# Tuning a minibinder against KdsD

The target was KdsD, a bacterial arabinose 5-phosphate isomerase, and the sequence used may represent just one domain of it.

Target sequence: MYGLVRDVLADKGSHVYTIEPRATVRQAVQRMNEHGIGALLVLEGERPVGIFTERDVLRRVVDAGRDPDTTLVRDVMSSPVVTVRPDTPVRDAMETITTLRHRHLPVVDGGKVVGMVSIGDLLRWVTYYQQREIEHMTDYITGRAPA

The site was mostly helical. Target residues M94, I119, L123 and V126 formed a hydrophobic patch, bordered by T98, T127, Q130 and the arginines R55, R59, R91, R101, R103 and R124. The binder, 90 residues long, faced this surface with four β-strands.

Starting binder: MKKFKIANGILDGDFFVLKLVDEEDEDYAVYNLFHKEDGKWKLIAAEDSDGKDYDVDELREELKEILKNIDPEKLPELVKEVVEEFLAEQ

Predicted starting complex, target first:
Amino acid sequence: MYGLVRDVLADKGSHVYTIEPRATVRQAVQRMNEHGIGALLVLEGERPVGIFTERDVLRRVVDAGRDPDTTLVRDVMSSPVVTVRPDTPVRDAMETITTLRHRHLPVVDGGKVVGMVSIGDLLRWVTYYQQREIEHMTDYITGRAPA
Amino acid sequence: MKKFKIANGILDGDFFVLKLVDEEDEDYAVYNLFHKEDGKWKLIAAEDSDGKDYDVDELREELKEILKNIDPEKLPELVKEVVEEFLAEQ
């Protein structure tokens, strides 16, 4: 696996939308809809304390029969949060996601959040970078055995 | 029944990432992450090109059927080994 987390951020974008732990689920959903996004980093001050996603809304709010107007993000968010650095190798980020079964990793540099990568971001990055190599190998093998 | 082809397969240690592309819609792909645990390749995650996140327990059997329909002689050797080990699981 080629690259660093910062290379993935340069490709996909580094902006991170956030929300406070005491926000209601309705406020979080409105923020997701306003920005067309499916995940929010939950910050207490500048400290990452959780991830709140559309999947959490479906599974922990709607399916659980909770009221989005009174349920707080901190009560239904994914926690604790594991972070990575911009210079973390993509392979190590993949290992972290696999070991912890987390789908999002906030990226922290010098105590500040500078981005977030998802498992989908990593999968698309890995397959994009190597796609050219596989096409060359396939052409070589196919052209080698005409008989 | 949808037909897929393998567009990309990346093996790196205990990780294997498999990109499947719909033969009738090359803009639609499913990305599959495998991890080798206790000598067995396990499907850990899957996401399509629209960002849909699949439940891997529900996807596992469908993925096995898709992979069984791919001609094993068209697979790069590294990819073939992982696919064969995954198909042999249970």

All structures and binding changes here were computed, and none was observed in an experiment. Each variant carried three swaps in the binder and was compared with the parent, meaning the best design up to that point.

## The middle of the sheet

The first variant combined G13F, V17Y and E37D. In the parent, V17 rested against target L123 and V126, while G13 and E37 only grazed target R91 and R101, respectively. Once these swaps were in, predicted binding was far looser. No reliable pose emerged, so it was only an inference that tyrosine was too bulky for position 17.

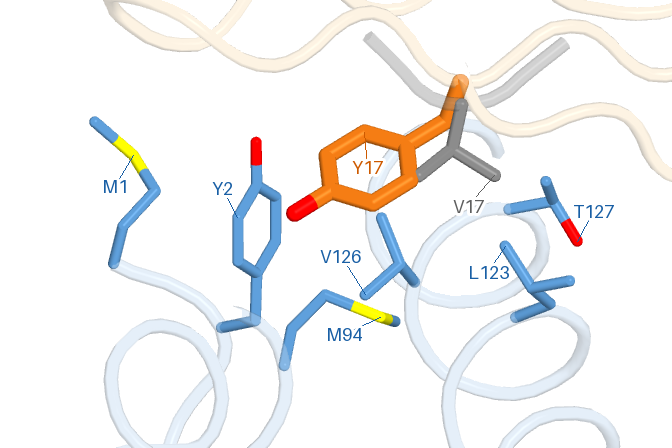
Binder swap V17Y, with the old side chain gray, the new one orange, and target residues including L123 and V126 blue. Here and below, any dashes link polar atoms that lie close in one sampled model; the text goes by what most predictions agree on, which may be fewer bonds.

Next came F15N, V17K and E47G. F15 lay across target M1, R91, M94, E95 and T98, V17 sat on the hydrophobic patch, and E47 formed a salt bridge with target R124. Given these swaps, the binder was expected to bind much worse. It could not be placed with confidence, plausibly because an amide and a charge had replaced two nonpolar contact residues.

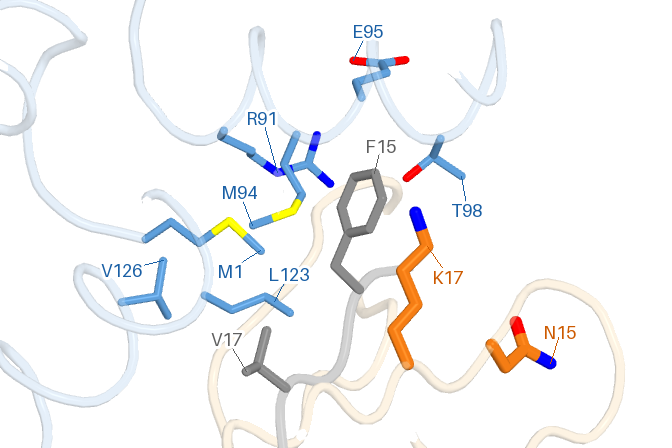
F15N and V17K laid onto the parent's pose, near target M94, T98, L123 and V126.

V17F, I44V and D53H changed the same valine, along with I44, which touched target T98 and R101, and D53, which paired with target R103. Against the parent, this variant was predicted to be far weaker. There was no dependable pose, but since phenylalanine is nonpolar, the result suggested that size might matter at position 17 as well as polarity.

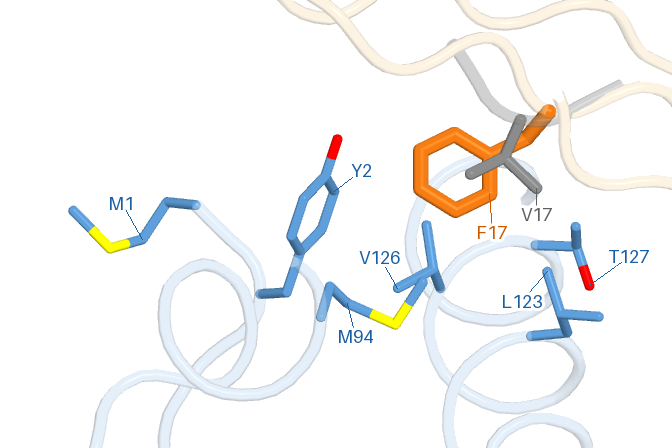
V17F beside target M94, L123 and V126.

## Strand 1 and the polar rim

N8Y, G9K and L33V came together. N8 hydrogen-bonded to the backbone of target T127, G9 had no lasting contact, and L33 leaned on target M94 and L123. In sum, the prediction was a large setback. The binding mode became uncertain; losing the hydrogen bond or shortening the leucine could each have contributed.

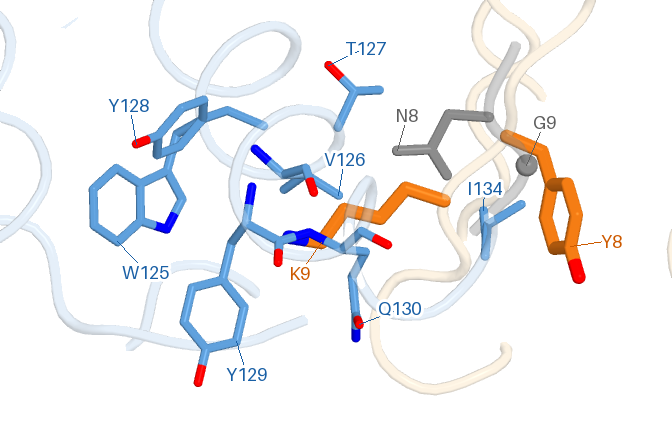
N8Y and G9K laid onto the parent's pose, near target T127 and Q130.

N8Q, N32T and E37K replaced that same asparagine, the noncontacting N32, and E37 at the fringe of target R101. With these in place, the binder was predicted to bind about as before. Q8 kept the backbone bond and added one to target Q130, T32 brushed target L123, and K37 had no steady partner. Any benefit from the extra bond was apparently small or offset, and the parent stayed.

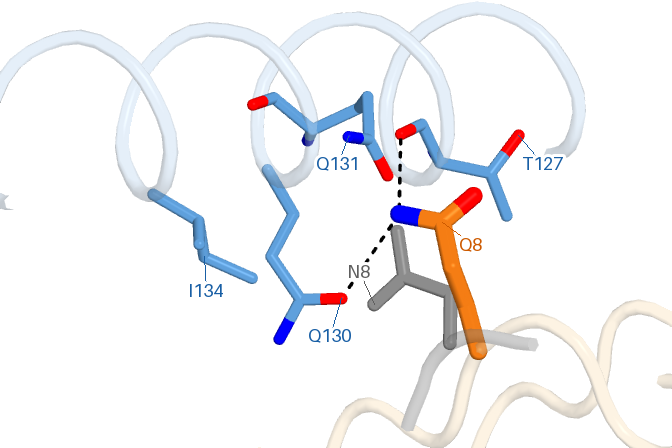
N8Q with target T127 and Q130.

The next set was L33F, E47N and D55T. L33 had contacted target M94 and L123, E47 had bridged to target R124, and D55 had skimmed target R59. A binder given these swaps was expected to bind worse. F33 also reached target I119 and N47 hydrogen-bonded to target R124, but the salt bridge was gone, and binder D12 and F15 lost target M1. The larger ring may have nudged the sheet out of position.

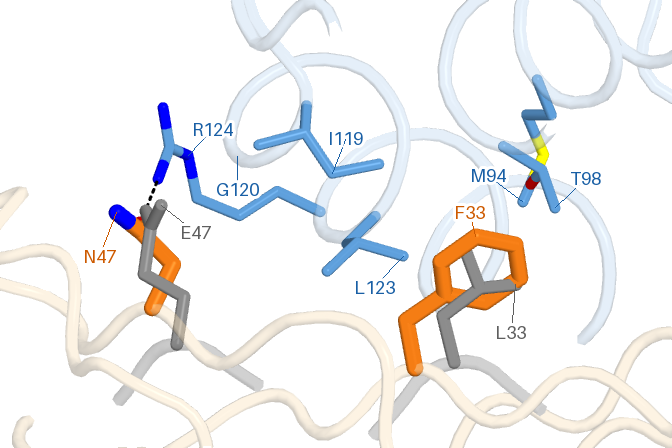
L33F and E47N among target M94, I119, L123 and R124.

D12S, D14P and E47H removed three acids. D12 held the backbone of target M1 and paired with target R91, D14 lay at the edge of that arginine, and E47 paired with target R124. Relative to the parent, computed binding was far weaker. No trustworthy pose remained. Lost salt bridges and a loop strained by proline were both possible causes.

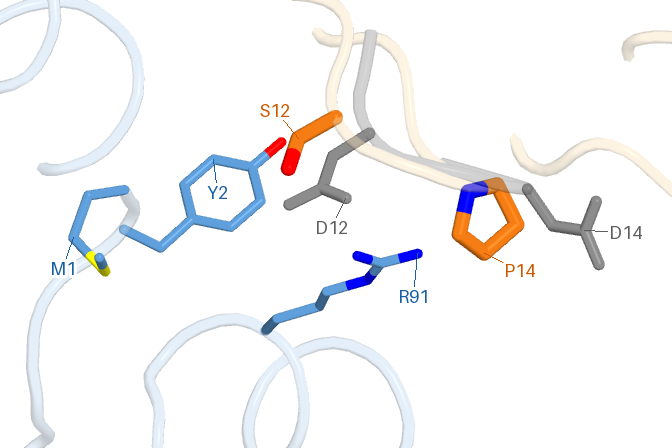
D12S and D14P near target M1, Y2 and R91.

D12N, F15Y and Y54D altered D12 again, together with F15 over target M94 and its neighbors, and Y54, which had no steady contact. The overall prediction was a major setback. Without a settled pose the cause stayed open, although even these conservative swaps removed a charge beside target R91 and added a hydroxyl that may have been costly to bury.

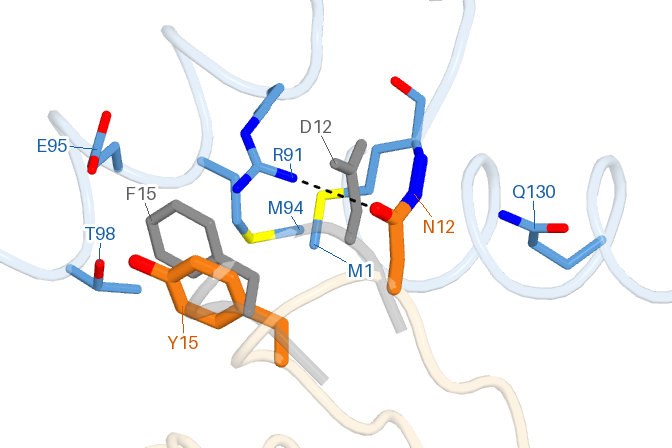
F15Y and D12N with target M1, R91, M94 and E95.

In G9S, I10V and K52Y, only I10 had been a contact residue, lying against target V126 and Q130. Once the swaps were made, the binder was predicted to bind more tightly, and it became the parent. V10 kept both contacts, S9 just reached target Q130, and Y52 stayed off the target. The contacts did little to explain the gain, though serine and valine might have steadied the strand.

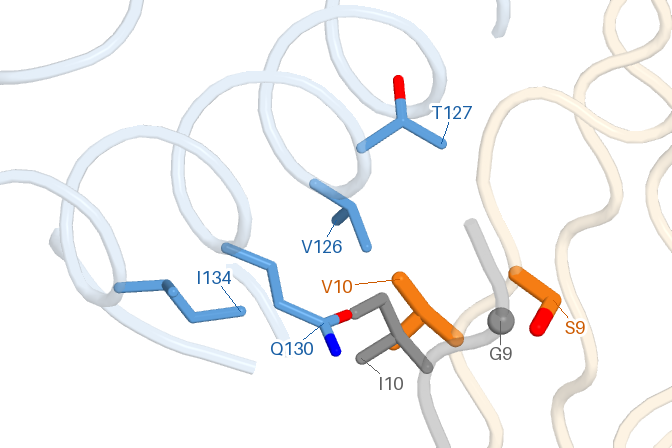
I10V and G9S beside target V126 and Q130.

N8Q, V17I and E47S followed. N8 bonded to the backbone of target T127, V17 now touched target L123 and T127, and E47 bridged to target R124. Given this set, the binder was expected to bind better, and all three swaps were carried forward. Q8 added a hydrogen bond to target Q130, and I17 sat against target L123 and V126. Both S47 and the backbone of binder D48 hydrogen-bonded to target R124. Isoleucine may have filled space too tight for a ring, while serine may have let the arginine approach the backbone. N8Q had also appeared in a neutral variant, and no single swap could be credited.

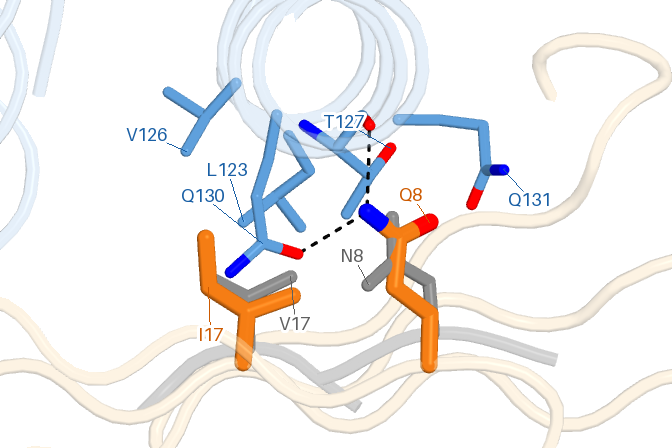
N8Q and V17I with target L123, V126, T127 and Q130.

## The hydrophobic patch and its borders

F15D, E37A and S47F replaced the ring covering target M94, an acid now paired with target R101, and the serine bonded to target R124. Next to the parent, this variant was predicted to be much weaker. It had no convincing pose. A charge on the hydrophobic patch was a likely liability, as was losing the partners of two arginines.

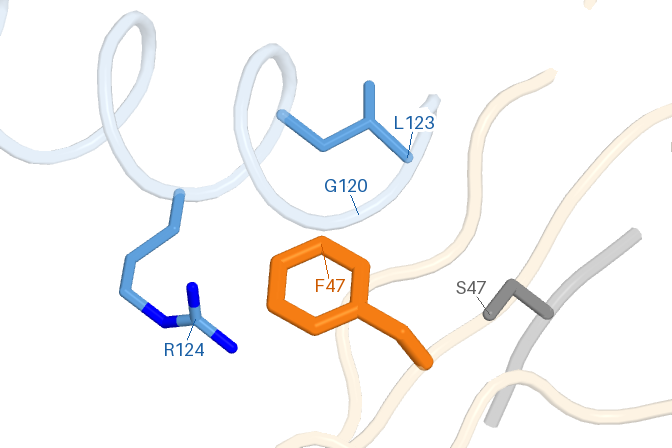
S47F near target G120, L123 and R124.

Then came G13M, L33I and E58T. L33 rested on target M94 and L123, while G13 and E58 made only glancing contact with target R91 and R59. On balance, the prediction was a setback. I33 traded target M94 for T98 and I119, and binder F15 lost target E95 and T98. Branching closer to the backbone may have disturbed the packing shared by these two binder residues.

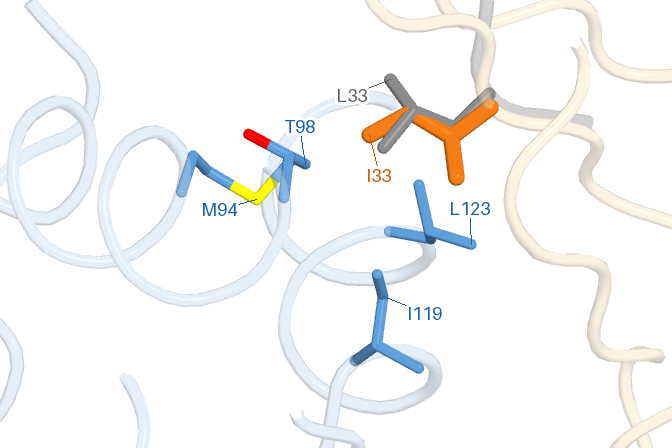
L33I among target M94, T98, I119 and L123.

Y31E, G51H and D55H were tried together. Y31 lay along target L123, R124 and T127, G51 grazed target R124, and D55 now paired with target R55 and R59. With the swaps in, modelled binding was looser. All three new residues made hydrogen bonds, but D55's salt bridges disappeared, as did the backbone bond from binder D48 to target R124. The new bonds probably could not repay those losses and the placement of a carboxylate against target L123.

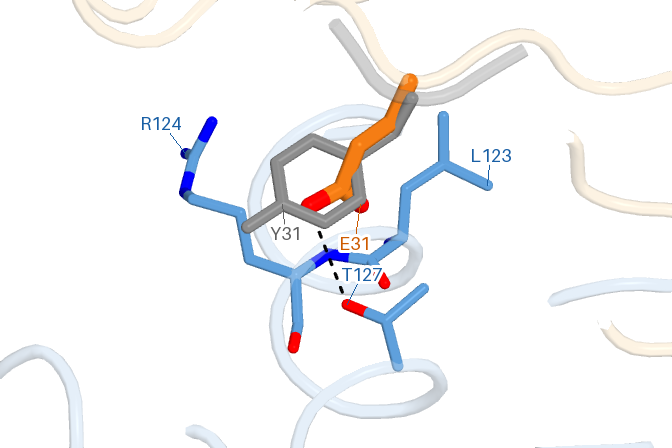
Y31E with target L123, R124 and T127.

Q8M, V10M and D48N changed two residues lying against target T127 and Q130, plus D48, whose backbone held target R124. Given these swaps, the binder was expected to bind far worse. The pose shifted, leaving M8 on target I134 and M10 scarcely in contact. N48 kept its backbone bond, but binder S9, E37 and S47 lost their polar links. Strand 1 seemed to help set the position of the whole sheet.

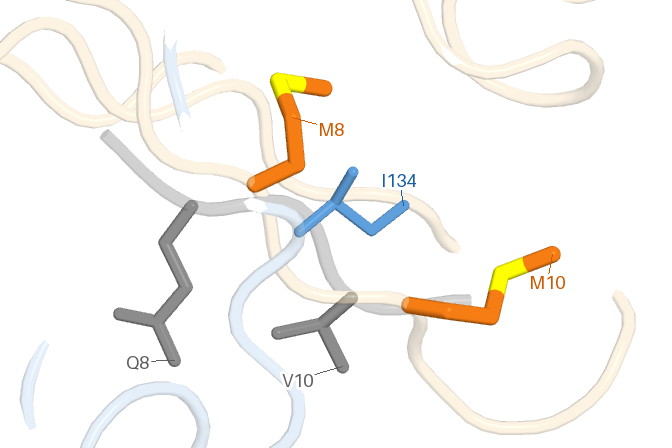
Q8M and V10M near target I134, with the parent laid onto the new pose.

## Strand 4 and the loop after it

In N32I, I44W and A46V, only I44 had touched the target, at T98. Compared with the parent, predicted binding was stronger, and this variant took over as parent. W44 spread across target I97, T98, R101 and I119, and binder D53 gained a salt bridge to target R55. The broad indole plausibly covered surface that isoleucine could not reach. I32 and V46 made no steady contact, but β-branched residues favor strands and may have helped too.

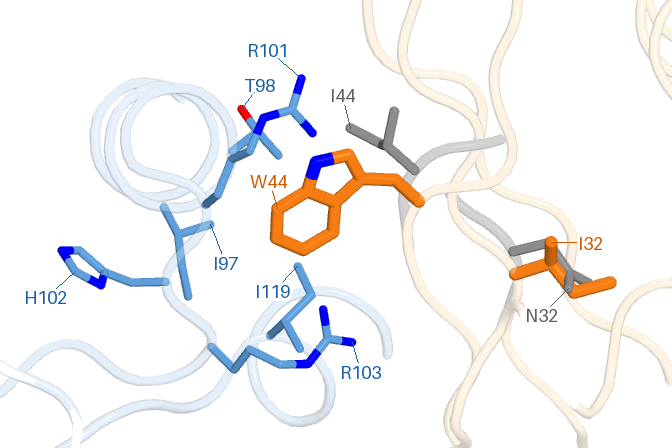
I44W and N32I, with target I97, T98, R101 and I119.

Q8Y, Y31R and W44N replaced the glutamine bonded to target T127 and Q130, the tyrosine over target L123 and R124, and that tryptophan. Taken together, they were a large predicted setback. Y8 reached target Q131 and I134 without the old hydrogen bonds, R31 lay against the like-charged target R124, and N44 bonded to target T98 and R103 but left I97 and I119. Reduced nonpolar burial and charge repulsion were both reasonable suspects.

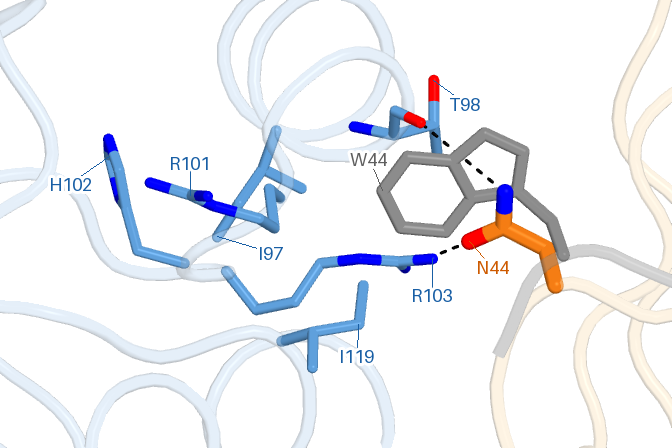
W44N among target I97, T98, R103 and I119.

G13W, I32F and G51E involved the two glycines that skirted target R91 and R124, and the noncontacting I32. Once they were introduced, the binder was predicted to hold more loosely. W13 still hardly met the target, F32 had no steady contact, and E51 leaned on target R124. Binder D12 lost a backbone bond to target R91, perhaps because the adjoining loop needed glycine's flexibility.

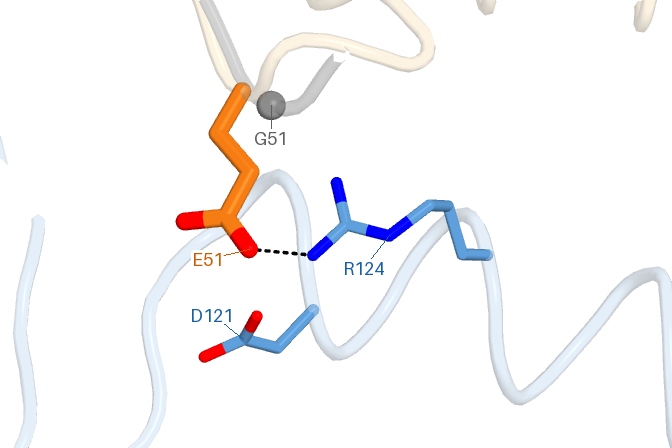
G51E beside target D121 and R124.

S49Y, G51E and D53Q all fell in one loop, where S49 and G51 lightly touched target R124 and D53 paired with target R55 and R103. With this set, the binder was expected to bind much worse. Y49 remained peripheral, and E51 bridged to target R124 but sat close to the target's acidic D121. Q53 hydrogen-bonded to target R103, while binder S47 lost its bond to target R124. Repulsion and the loss of D53's salt bridges probably outweighed the new pairing.

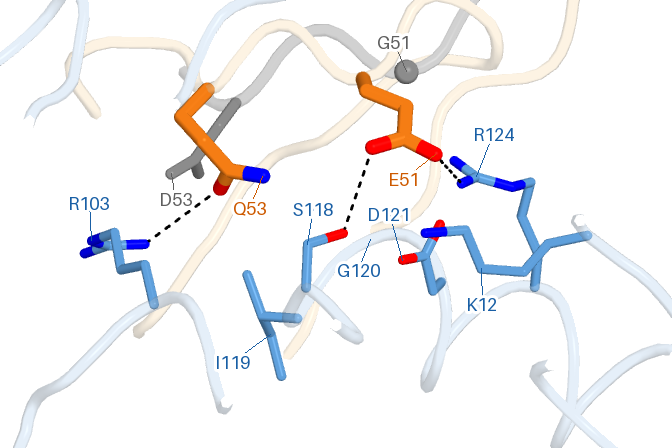
D53Q and G51E with target R103, I119, D121 and R124.

## The interface as a whole

The best design carried N8Q, G9S, I10V, V17I, N32I, I44W, A46V, E47S and K52Y. It was predicted to bind far better than the start, with a confidently modelled interface.

Final binder: MKKFKIAQSVLDGDFFILKLVDEEDEDYAVYILFHKEDGKWKLWAVSDSDGYDYDVDELREELKEILKNIDPEKLPELVKEVVEEFLAEQ

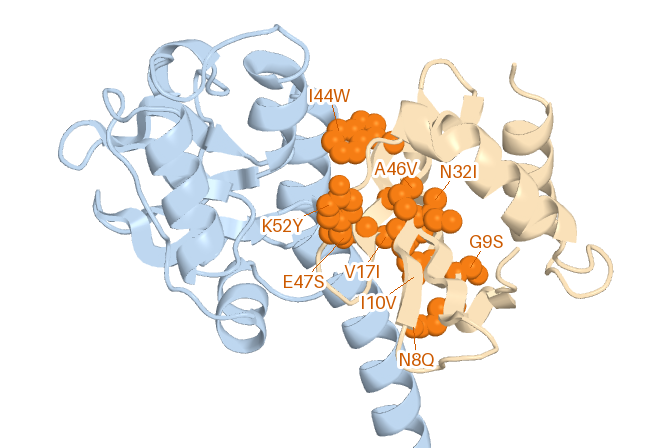
The final complex, with the target pale blue, the binder pale orange, and side chains that differ from the start as orange spheres.

Because the swaps came in groups, preferences at single positions remained inferences. Over the target's hydrophobic patch, the predictions favored closely fitted nonpolar binder residues: valine at 10, phenylalanine at 15, isoleucine at 17 and leucine at 33. Flanking them were tyrosine at 31 and tryptophan at 44, where there was room for a large ring.

Around the rim, they favored binder Q8 and the backbone of S9 bonding to the target helix that carries T127 and Q130, and a small polar residue at 47 sharing target R124 with the backbone of 48. Acids at binder positions 12, 37, 53 and 55 met the other target arginines.

The predictions went against variants that put rings at binder position 17, charges at 15, 17 or 31, methionines at 8 and 10, or larger residues in place of the glycines at 13 and 51. They also disfavored those that gave up the acids at 12, 53 or 55, even when new hydrogen bonds appeared in exchange.